# Interface edits in a minibinder against a Ligilactobacillus DUF1934 protein

Target, a DUF1934 domain-containing protein: MKEMCAERMIKVAELSNGIPVTIHVVTQNIQDNQVVDYDEVFEGQFFQMGASIYLRYQETAEQEALVTFKITANGEVQLTRKTDEMNLRLYFVAGKQVNAKYVTPYGVVPVTSRTSKLQAEVDDTLRGIIGQINIDYTLNSGQQLLGRYKIRLQFKG

Starting minibinder, 87 residues: MRRVKARFILVPAKNPDEILAVREVEGRLYVSPVKIKGGSRKAQAVVVENGKVVAVADIDAEKNEVKVLPPEAAKEDAKPAKELRFF

Backbone model:
């Protein structure tokens, strides 16, 4: 409930009120000499609420998660990945560790992000919207490294 | 078949009789519950894909060990692991 109500609780349509964009997402998961790559293209939505910019798309395979990137006015980024059973919200703040929680049907897994690269750029031009989000980060739970990750995302409307 | 030291984390589960084990398999992270019984913290975690078991791990949380087994070793009472995807 709180996740749907940040700006205006009275309209679910505000979550769908956006400009259509094509989103190209390339991600890497680097663990112990193994690299898992994802290279996917989605049709999603770009919208603004207050001083924040939102980019949202529906995954079409595997978990079929609803993915939202929020870019705040000061350039911080939040990633929400949500399914019927799983809910993750990661926070990316350049050069900082931020605690987060992965909610699962079996319980909550605490995680901590540490962001080493954070770039988010959006141009709203007469020819349309173009932007990118680039994030390098690590995830830990307590003292144990869970993995190293890179996100390279471009969108165009 | 080999016994390997796996990276995993034990955290409280929703059920008080269980704990959560987070482990890495081939670059992906999975969470599964491990039942706590009589000082023994052993469980089997299975990964199910399209209705079929594709990986099995016997977890000994007291020894911090994971034994990776063929899918045919899945026990009837094993609970499905859920992938923790972060992007």
């Amino acid at each position: 409930m709180k996740e749907m109500c940040a700006e205006r609780m009275i309209k679910v349509a505000e979550l769908s009120n956006g400009i259509p964009v094509t989103i190209h997402v390339v991600t890497q998961n680097i663990q112990d000499n193994q690299v898992v790559d994802y290279d996917e293209v989605f049709e999603g939505q770009f919208f603004q609420m207050g001083a924040s910019i939102y980019l949202r798309y529906q995954e079409t395979a595997e978990q079929e998660a609803l993915v939202t990137f929020k870019i705040t006015a000061n350039g911080e980024v939040q990633l929400t990945r949500k399914t019927d059973e799983m809910n993750l919200r990661l926070y990316f703040v350049a050069g900082k560790q931020v605690n987060a929680k992965y909610v699962t049907p079996y319980g909550v897994v605490p995680v901590t992000s540490r962001t080493s690269k954070l770039q988010a750029e959006v141009d709203d031009t007469l020819r349309g919207i173009i932007g990118q989000i680039n994030i390098d980060y690590t995830l830990n739970s307590g003292q144990q490294l869970l993995g190293r990750y890179k996100i390279r995302l471009q969108f165009k409307g | 078949m080999r016994r390997v030291k796996a990276r995993f984390i034990l955290v409280p589960a929703k059920n008080p009789d269980e704990i959560l084990a987070v482990r890495e398999v081939e670059g992906r992270l999975y969470v599964s519950p491990v039942k706590i019984k009589g000082g023994s913290r052993k469980a089997q975690a299975v990964v199910v894909e399209n209705g079929k078991v594709v990986a099995v791990a016997d977890i000994d949380a007291e020894k911090n060990e994971v034994k990776v087994l063929p899918p045919e070793a899945a026990k009837e009472d094993a609970k499905p692991a859920k992938e923790l995807r972060f992007f």

The site spans several target strands and their loops. The binder's C-terminal tail lies among the target's Tyr38, Tyr102 and Tyr149, beside the charged Glu40, Glu59 and Arg81. The binder's strands meet the target's Tyr106 loop and the strand carrying Leu146.

All structures and binding changes are computed, and none is confirmed by measurement. Each step edits the best design so far, called the reference.

## 1. A13V and E83W

Both edits fall in binder loops: Ala13 grazes target Tyr106, and Glu83 sits near the like-charged target Glu62. Relative to the reference, the pair is predicted to weaken the association greatly.

No reliable pose emerges, and the edits are dropped. Added bulk at either position may outweigh any relief of charge repulsion.

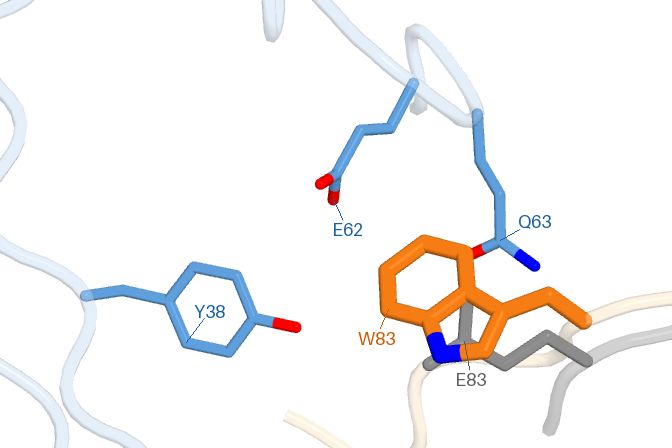
E83W near target Tyr38, Glu62 and Gln63, with the old side chain gray, the new one orange and target residues blue. These views use one predicted model apiece and draw its polar contacts as dashes; the text counts only contacts that most of the models share.

## 2. K14S and V48Y

Binder loop residue Lys14 hydrogen-bonds to the backbone of target Pro105 and Tyr106, while Val48, in the binder's fifth strand, has no lasting target contact. With these edits, the binder is expected to bind much more loosely.

The complex cannot be placed with confidence, and the reference stands. Serine may be too short to reach target Pro105, or tyrosine may disturb the binder's fold.

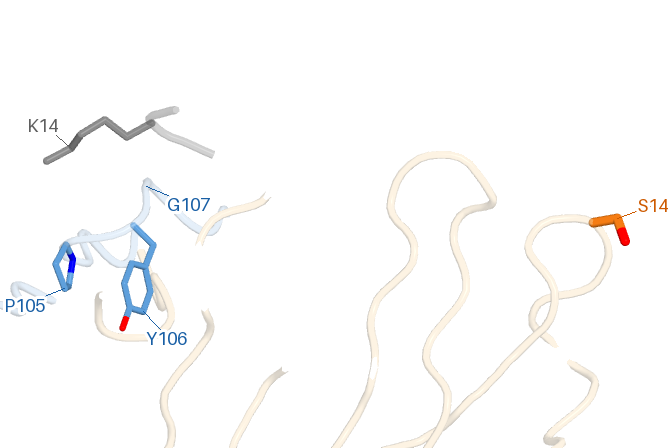
K14S, overlaid on the earlier pose, with target Pro105, Tyr106 and Gly107.

## 3. E26D and F87T

Binder loop residue Glu26 brushes target Gln34 and Val36. The terminal Phe87 rests against target Thr27, Asn29, Tyr38, Tyr149 and Ile151, and its backbone bonds to target Arg81. The computed result is tighter binding, and this design becomes the reference.

Thr87 hydrogen-bonds to target Thr27 and still meets Tyr149 and Ile151, while Asp26 stays peripheral. A small hydroxyl-bearing residue plausibly suits this partly polar patch, although neither edit is tested alone.

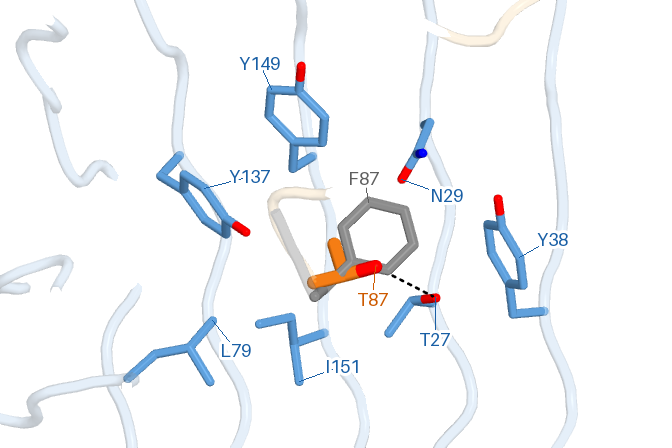
F87T among target Thr27, Asn29, Tyr38, Tyr149 and Ile151.

## 4. R85S and F86Q

In the binder's tail, Arg85 forms salt bridges with target Glu40 and Glu59, and Phe86 nestles among target residues including Tyr102, Leu139 and Tyr149. Compared with the reference, the modelled association is far weaker.

The variant has no dependable pose and is discarded. Removing charge pairing and hydrophobic burial together probably unseats the tail.

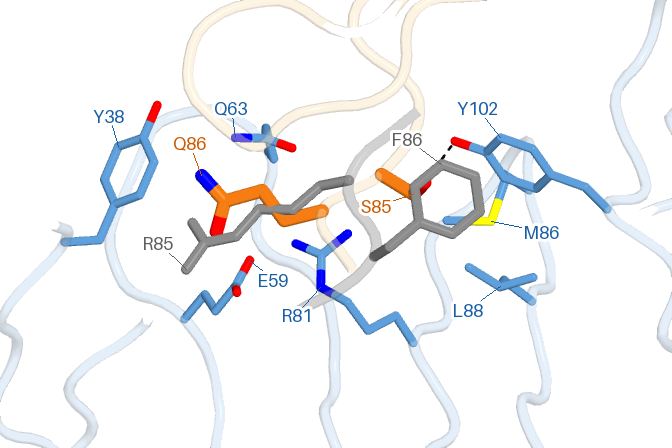
R85S and F86Q with target Tyr38, Glu59, Arg81, Leu88 and Tyr102.

## 5. E24D and L29K

Glu24, in the binder's third strand, touches target Gln31 near the acidic Asp32. Leu29, in the fourth, contacts target Gln31 and Leu146. The edited binder is predicted to bind more loosely and is not kept.

Asp24 hydrogen-bonds to target Gln31 and Lys29 to the backbone of target Leu146. However, binder Gly27 loses its bond to target Gln34, and binder Phe86 loses some packing. The new bonds may not repay the cost of partly burying a charge.

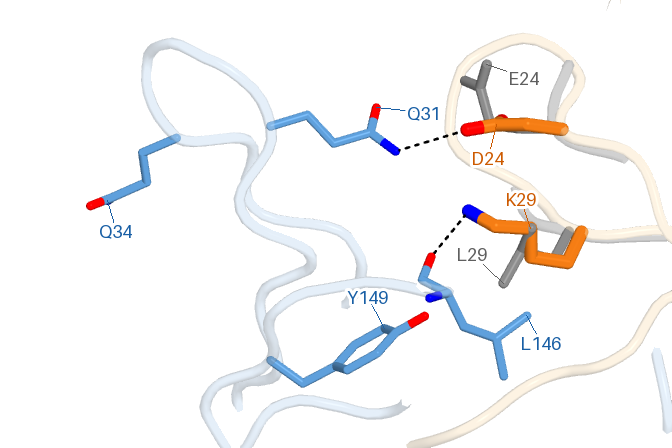
E24D and L29K beside target Gln31, Gln34, Leu146 and Tyr149.

## 6. K14F and L84V

Binder Lys14 bonds to the backbone of the target's Tyr106 loop, and tail residue Leu84 leans on target Tyr102. Computation gives much weaker binding for the pair.

The binding pose is uncertain, and the reference is retained. Phenylalanine cannot donate a side-chain hydrogen bond and valine has less reach than leucine, so either could contribute.

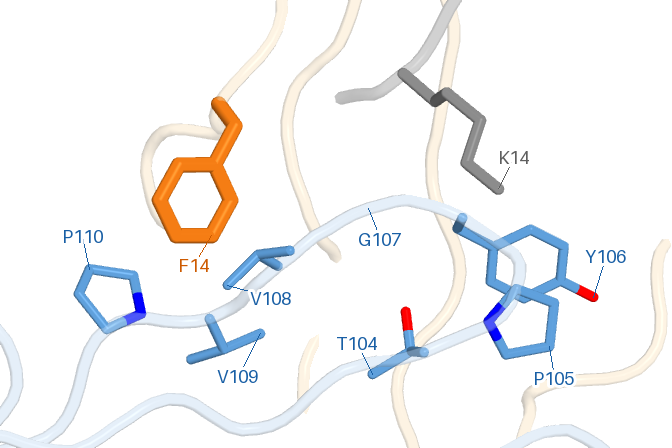
K14F, overlaid on the earlier pose, with target Thr104 through Pro110.

## 7. F8I and L29H

Binder loop residue Phe8 skims target Gln144, and binder Leu29 lies against target Gln31 and Leu146. Relative to the reference, the edits strengthen the predicted association, and both are carried forward.

His29 keeps the contact with target Leu146 and bonds to its backbone, while Ile8 remains marginal. Binder Ile9 and Val11 gain packing with target Ser141 and Val109, respectively, though binder Phe86 loses some. A neutral polar residue may suit position 29, or Ile8 may help the adjoining strand settle.

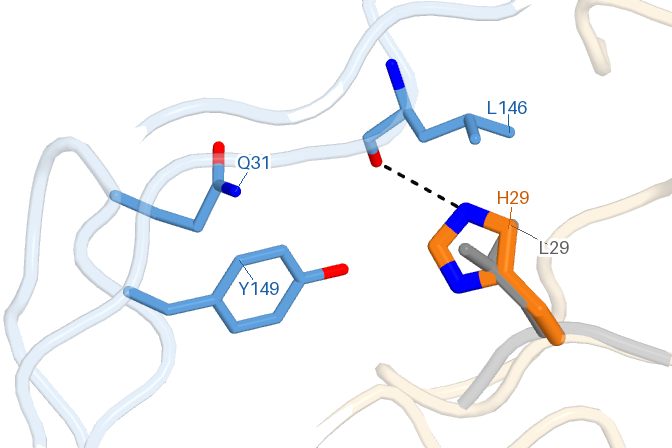
L29H with target Gln31, Leu146 and Tyr149.

## 8. E83Q and L84E

In the tail, Glu83 lies near target Glu62 and bonds through its backbone to target Gln63, while Leu84 contacts target Tyr102. This variant is expected to bind far more loosely and is set aside.

Gln83 hydrogen-bonds to target Glu62, and Glu84 forms a salt bridge with target Arg81, but binder Arg85 loses its backbone bond to target Tyr102. Placing a carboxylate against target Leu88 and Tyr102 may cost more than the polar contacts return.

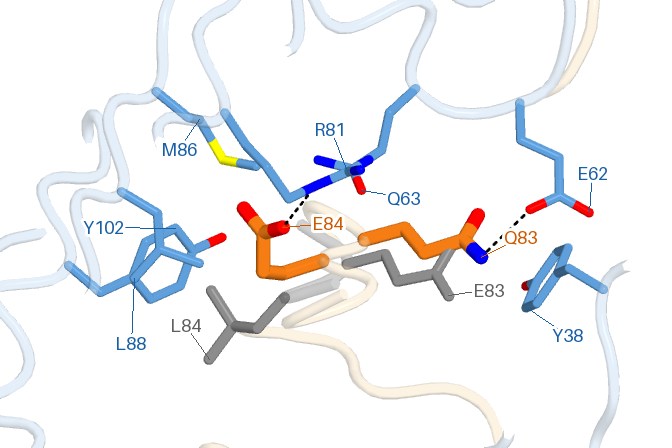
E83Q and L84E with target Glu62, Gln63, Arg81, Leu88 and Tyr102.

## 9. V31L and T87F

Val31, in the binder's fourth strand, touches target Thr104, and binder Thr87 bonds to target Thr27. Weaker binding is computed for these edits, so the reference stays.

Leu31 also reaches target Tyr106 and Val109, and Phe87 exchanges the hydrogen bond for wider packing. Binder Arg28 loses its salt bridge with target Glu62. The result fits a preference for threonine at position 87, though the larger Leu31 could also be responsible.

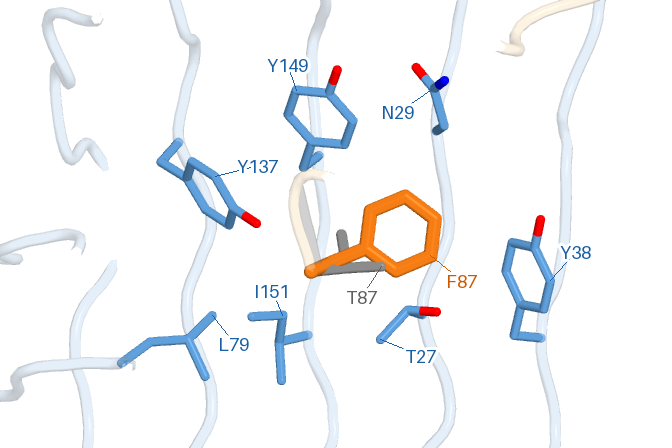
T87F among target Thr27, Tyr38, Tyr149 and Ile151.

## 10. L84W and F86W

Binder Leu84 and Phe86 both meet target Tyr102, and Phe86 also contacts target Leu139, Leu146 and Tyr149. Against the reference, the predicted association weakens sharply.

No convincing pose is found, and neither edit is kept. The space around the tail probably cannot accommodate both tryptophans.

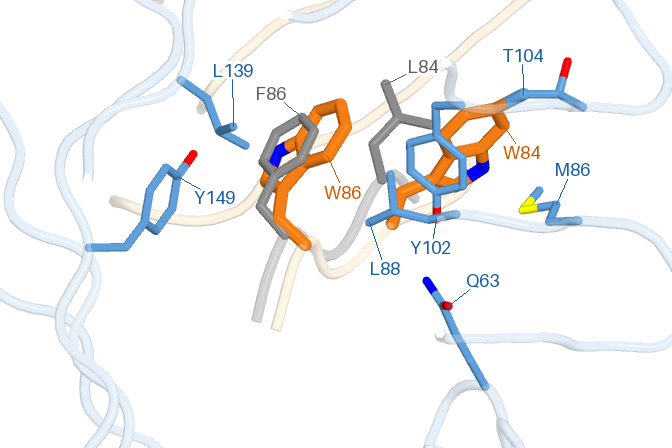
L84W and F86W with target Met86, Leu88, Tyr102, Leu139 and Tyr149.

## 11. V11M and G27D

Val11, in the binder's second strand, sits on target Val109 and Pro110, and binder loop residue Gly27 just reaches target Asn29. With both edits, the binder is modelled to bind about as well as the reference, which remains in place.

Met11 keeps only target Val109, Asp27 approaches the like-charged target Asp32, and binder Ile9 loses some packing. These contacts do not explain the neutral result.

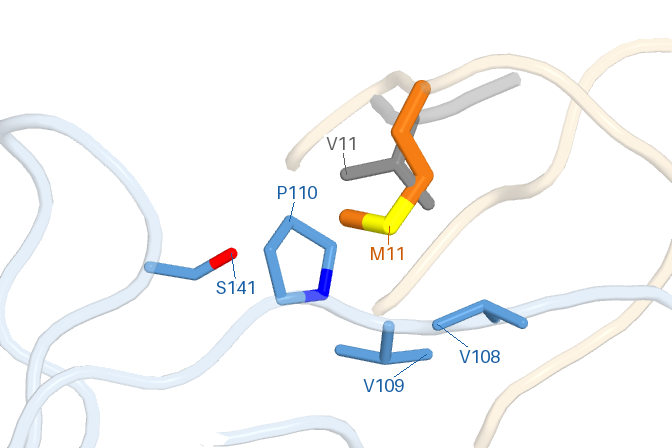
V11M beside target Val108, Val109, Pro110 and Ser141.

## 12. I8A and H29L

Binder Ile8 lightly touches target Gln144, and His29 bonds to the backbone of target Leu146. The calculation gives far weaker binding, and the edits are rejected.

Leu29 meets target Gln31 and Leu146 without that bond, and Ala8 stays peripheral. Binder Val11 loses target Val109, and binder Thr87 loses its bond to target Thr27. Leucine may suit this partly polar spot poorly, or alanine may give the binder less internal support.

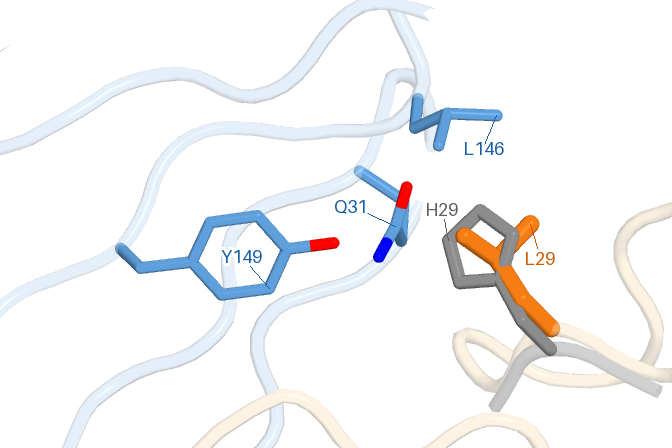
H29L with target Gln31, Leu146 and Tyr149.

## 13. R28E and T87V

Arg28, in the binder's fourth strand, pairs with target Glu62, and binder Thr87 bonds to target Thr27. Relative to the reference, the edits are predicted to weaken the association severely.

The pose is unresolved, and the variant is dropped. Charge reversal probably turns attraction into repulsion, while valine keeps threonine's shape but lacks its hydroxyl. The effects cannot be separated.

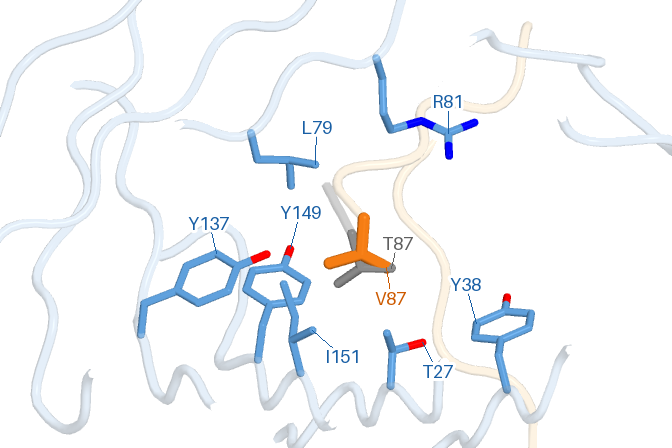
T87V among target Thr27, Tyr38, Arg81, Tyr149 and Ile151.

## 14. H29N and R41L

Binder His29 both packs against and bonds to target Leu146, whereas binder loop residue Arg41 has no persistent target contact. This binder is expected to bind more tightly and becomes the reference.

Binder Asn29 only grazes the target's Asn29, Leu146 and Tyr149, and Leu41 makes no stable contact. The contacts do not account for the gain, but they suggest that the bond from position 29 to target Leu146 is dispensable.

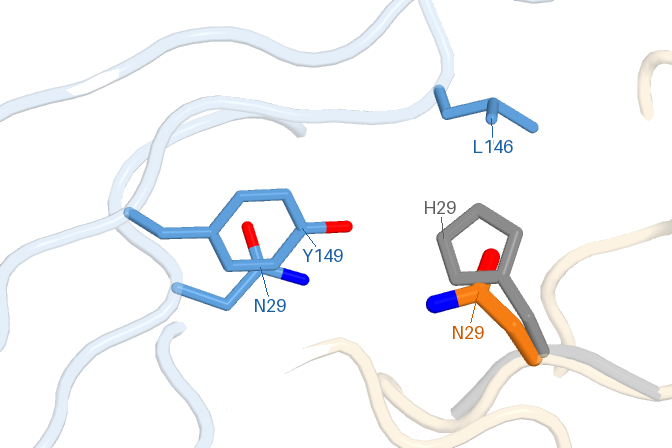
H29N with target Asn29, Leu146 and Tyr149.

## 15. I9Q and V31S

Ile9, in the binder's second strand, rests on target Gln144 and Leu146, and binder Val31 on target Thr104. Computed binding is much weaker, and the reference is unchanged.

No trustworthy pose results. Replacing both branched hydrophobic residues with polar ones likely removes packing and may destabilize the binder's strands.

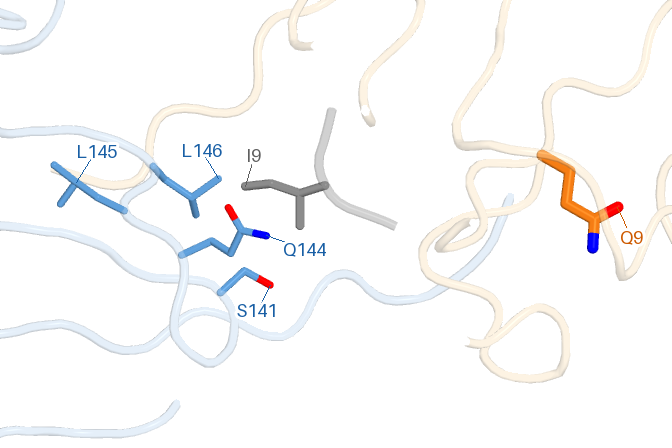
I9Q, overlaid on the earlier pose, with target Ser141, Gln144, Leu145 and Leu146.

## Final design and target preferences

The best design comes from step 14. It carries F8I, E26D, L29N, R41L and F87T, has a confidently modelled interface, and is predicted to bind far better than the start.

Final sequence: MRRVKARIILVPAKNPDEILAVREVDGRNYVSPVKIKGGSLKAQAVVVENGKVVAVADIDAEKNEVKVLPPEAAKEDAKPAKELRFT

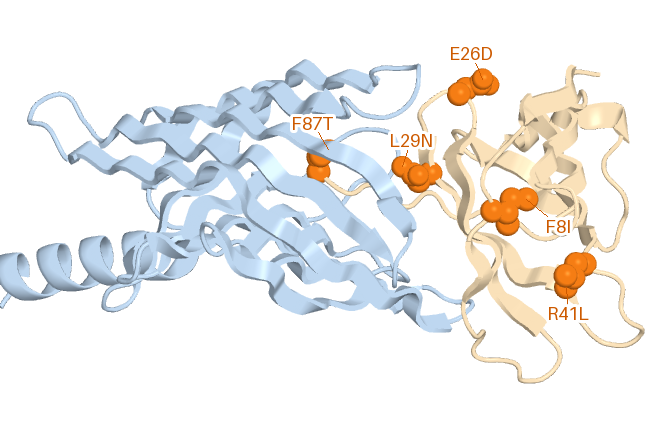
The final complex, with the target pale blue, the binder pale orange and side chains that differ from the start as orange spheres.

Because every step pairs edits, preferences at single positions are inferences. The predictions favor a binder tail with Leu84 against target Tyr102, a positive Arg85 beside target Glu40 and Glu59, Phe86 in the hydrophobic pocket, and a small hydroxyl-bearing Thr87 at target Thr27.

Elsewhere on the binder, they favor branched hydrophobic residues at 9 and 31, Lys14 at the target's Tyr106 loop, Arg28 opposite target Glu62, and a neutral polar residue at 29. Binder Leu20, Pro33 and Lys82 also surround target Tyr106, but are never varied.

The predictions argue against tryptophans in the tail, acidic residues at 28 or 84, and polar replacements at 9, 31 or 86. On this target, additional contacts alone do not imply tighter predicted binding.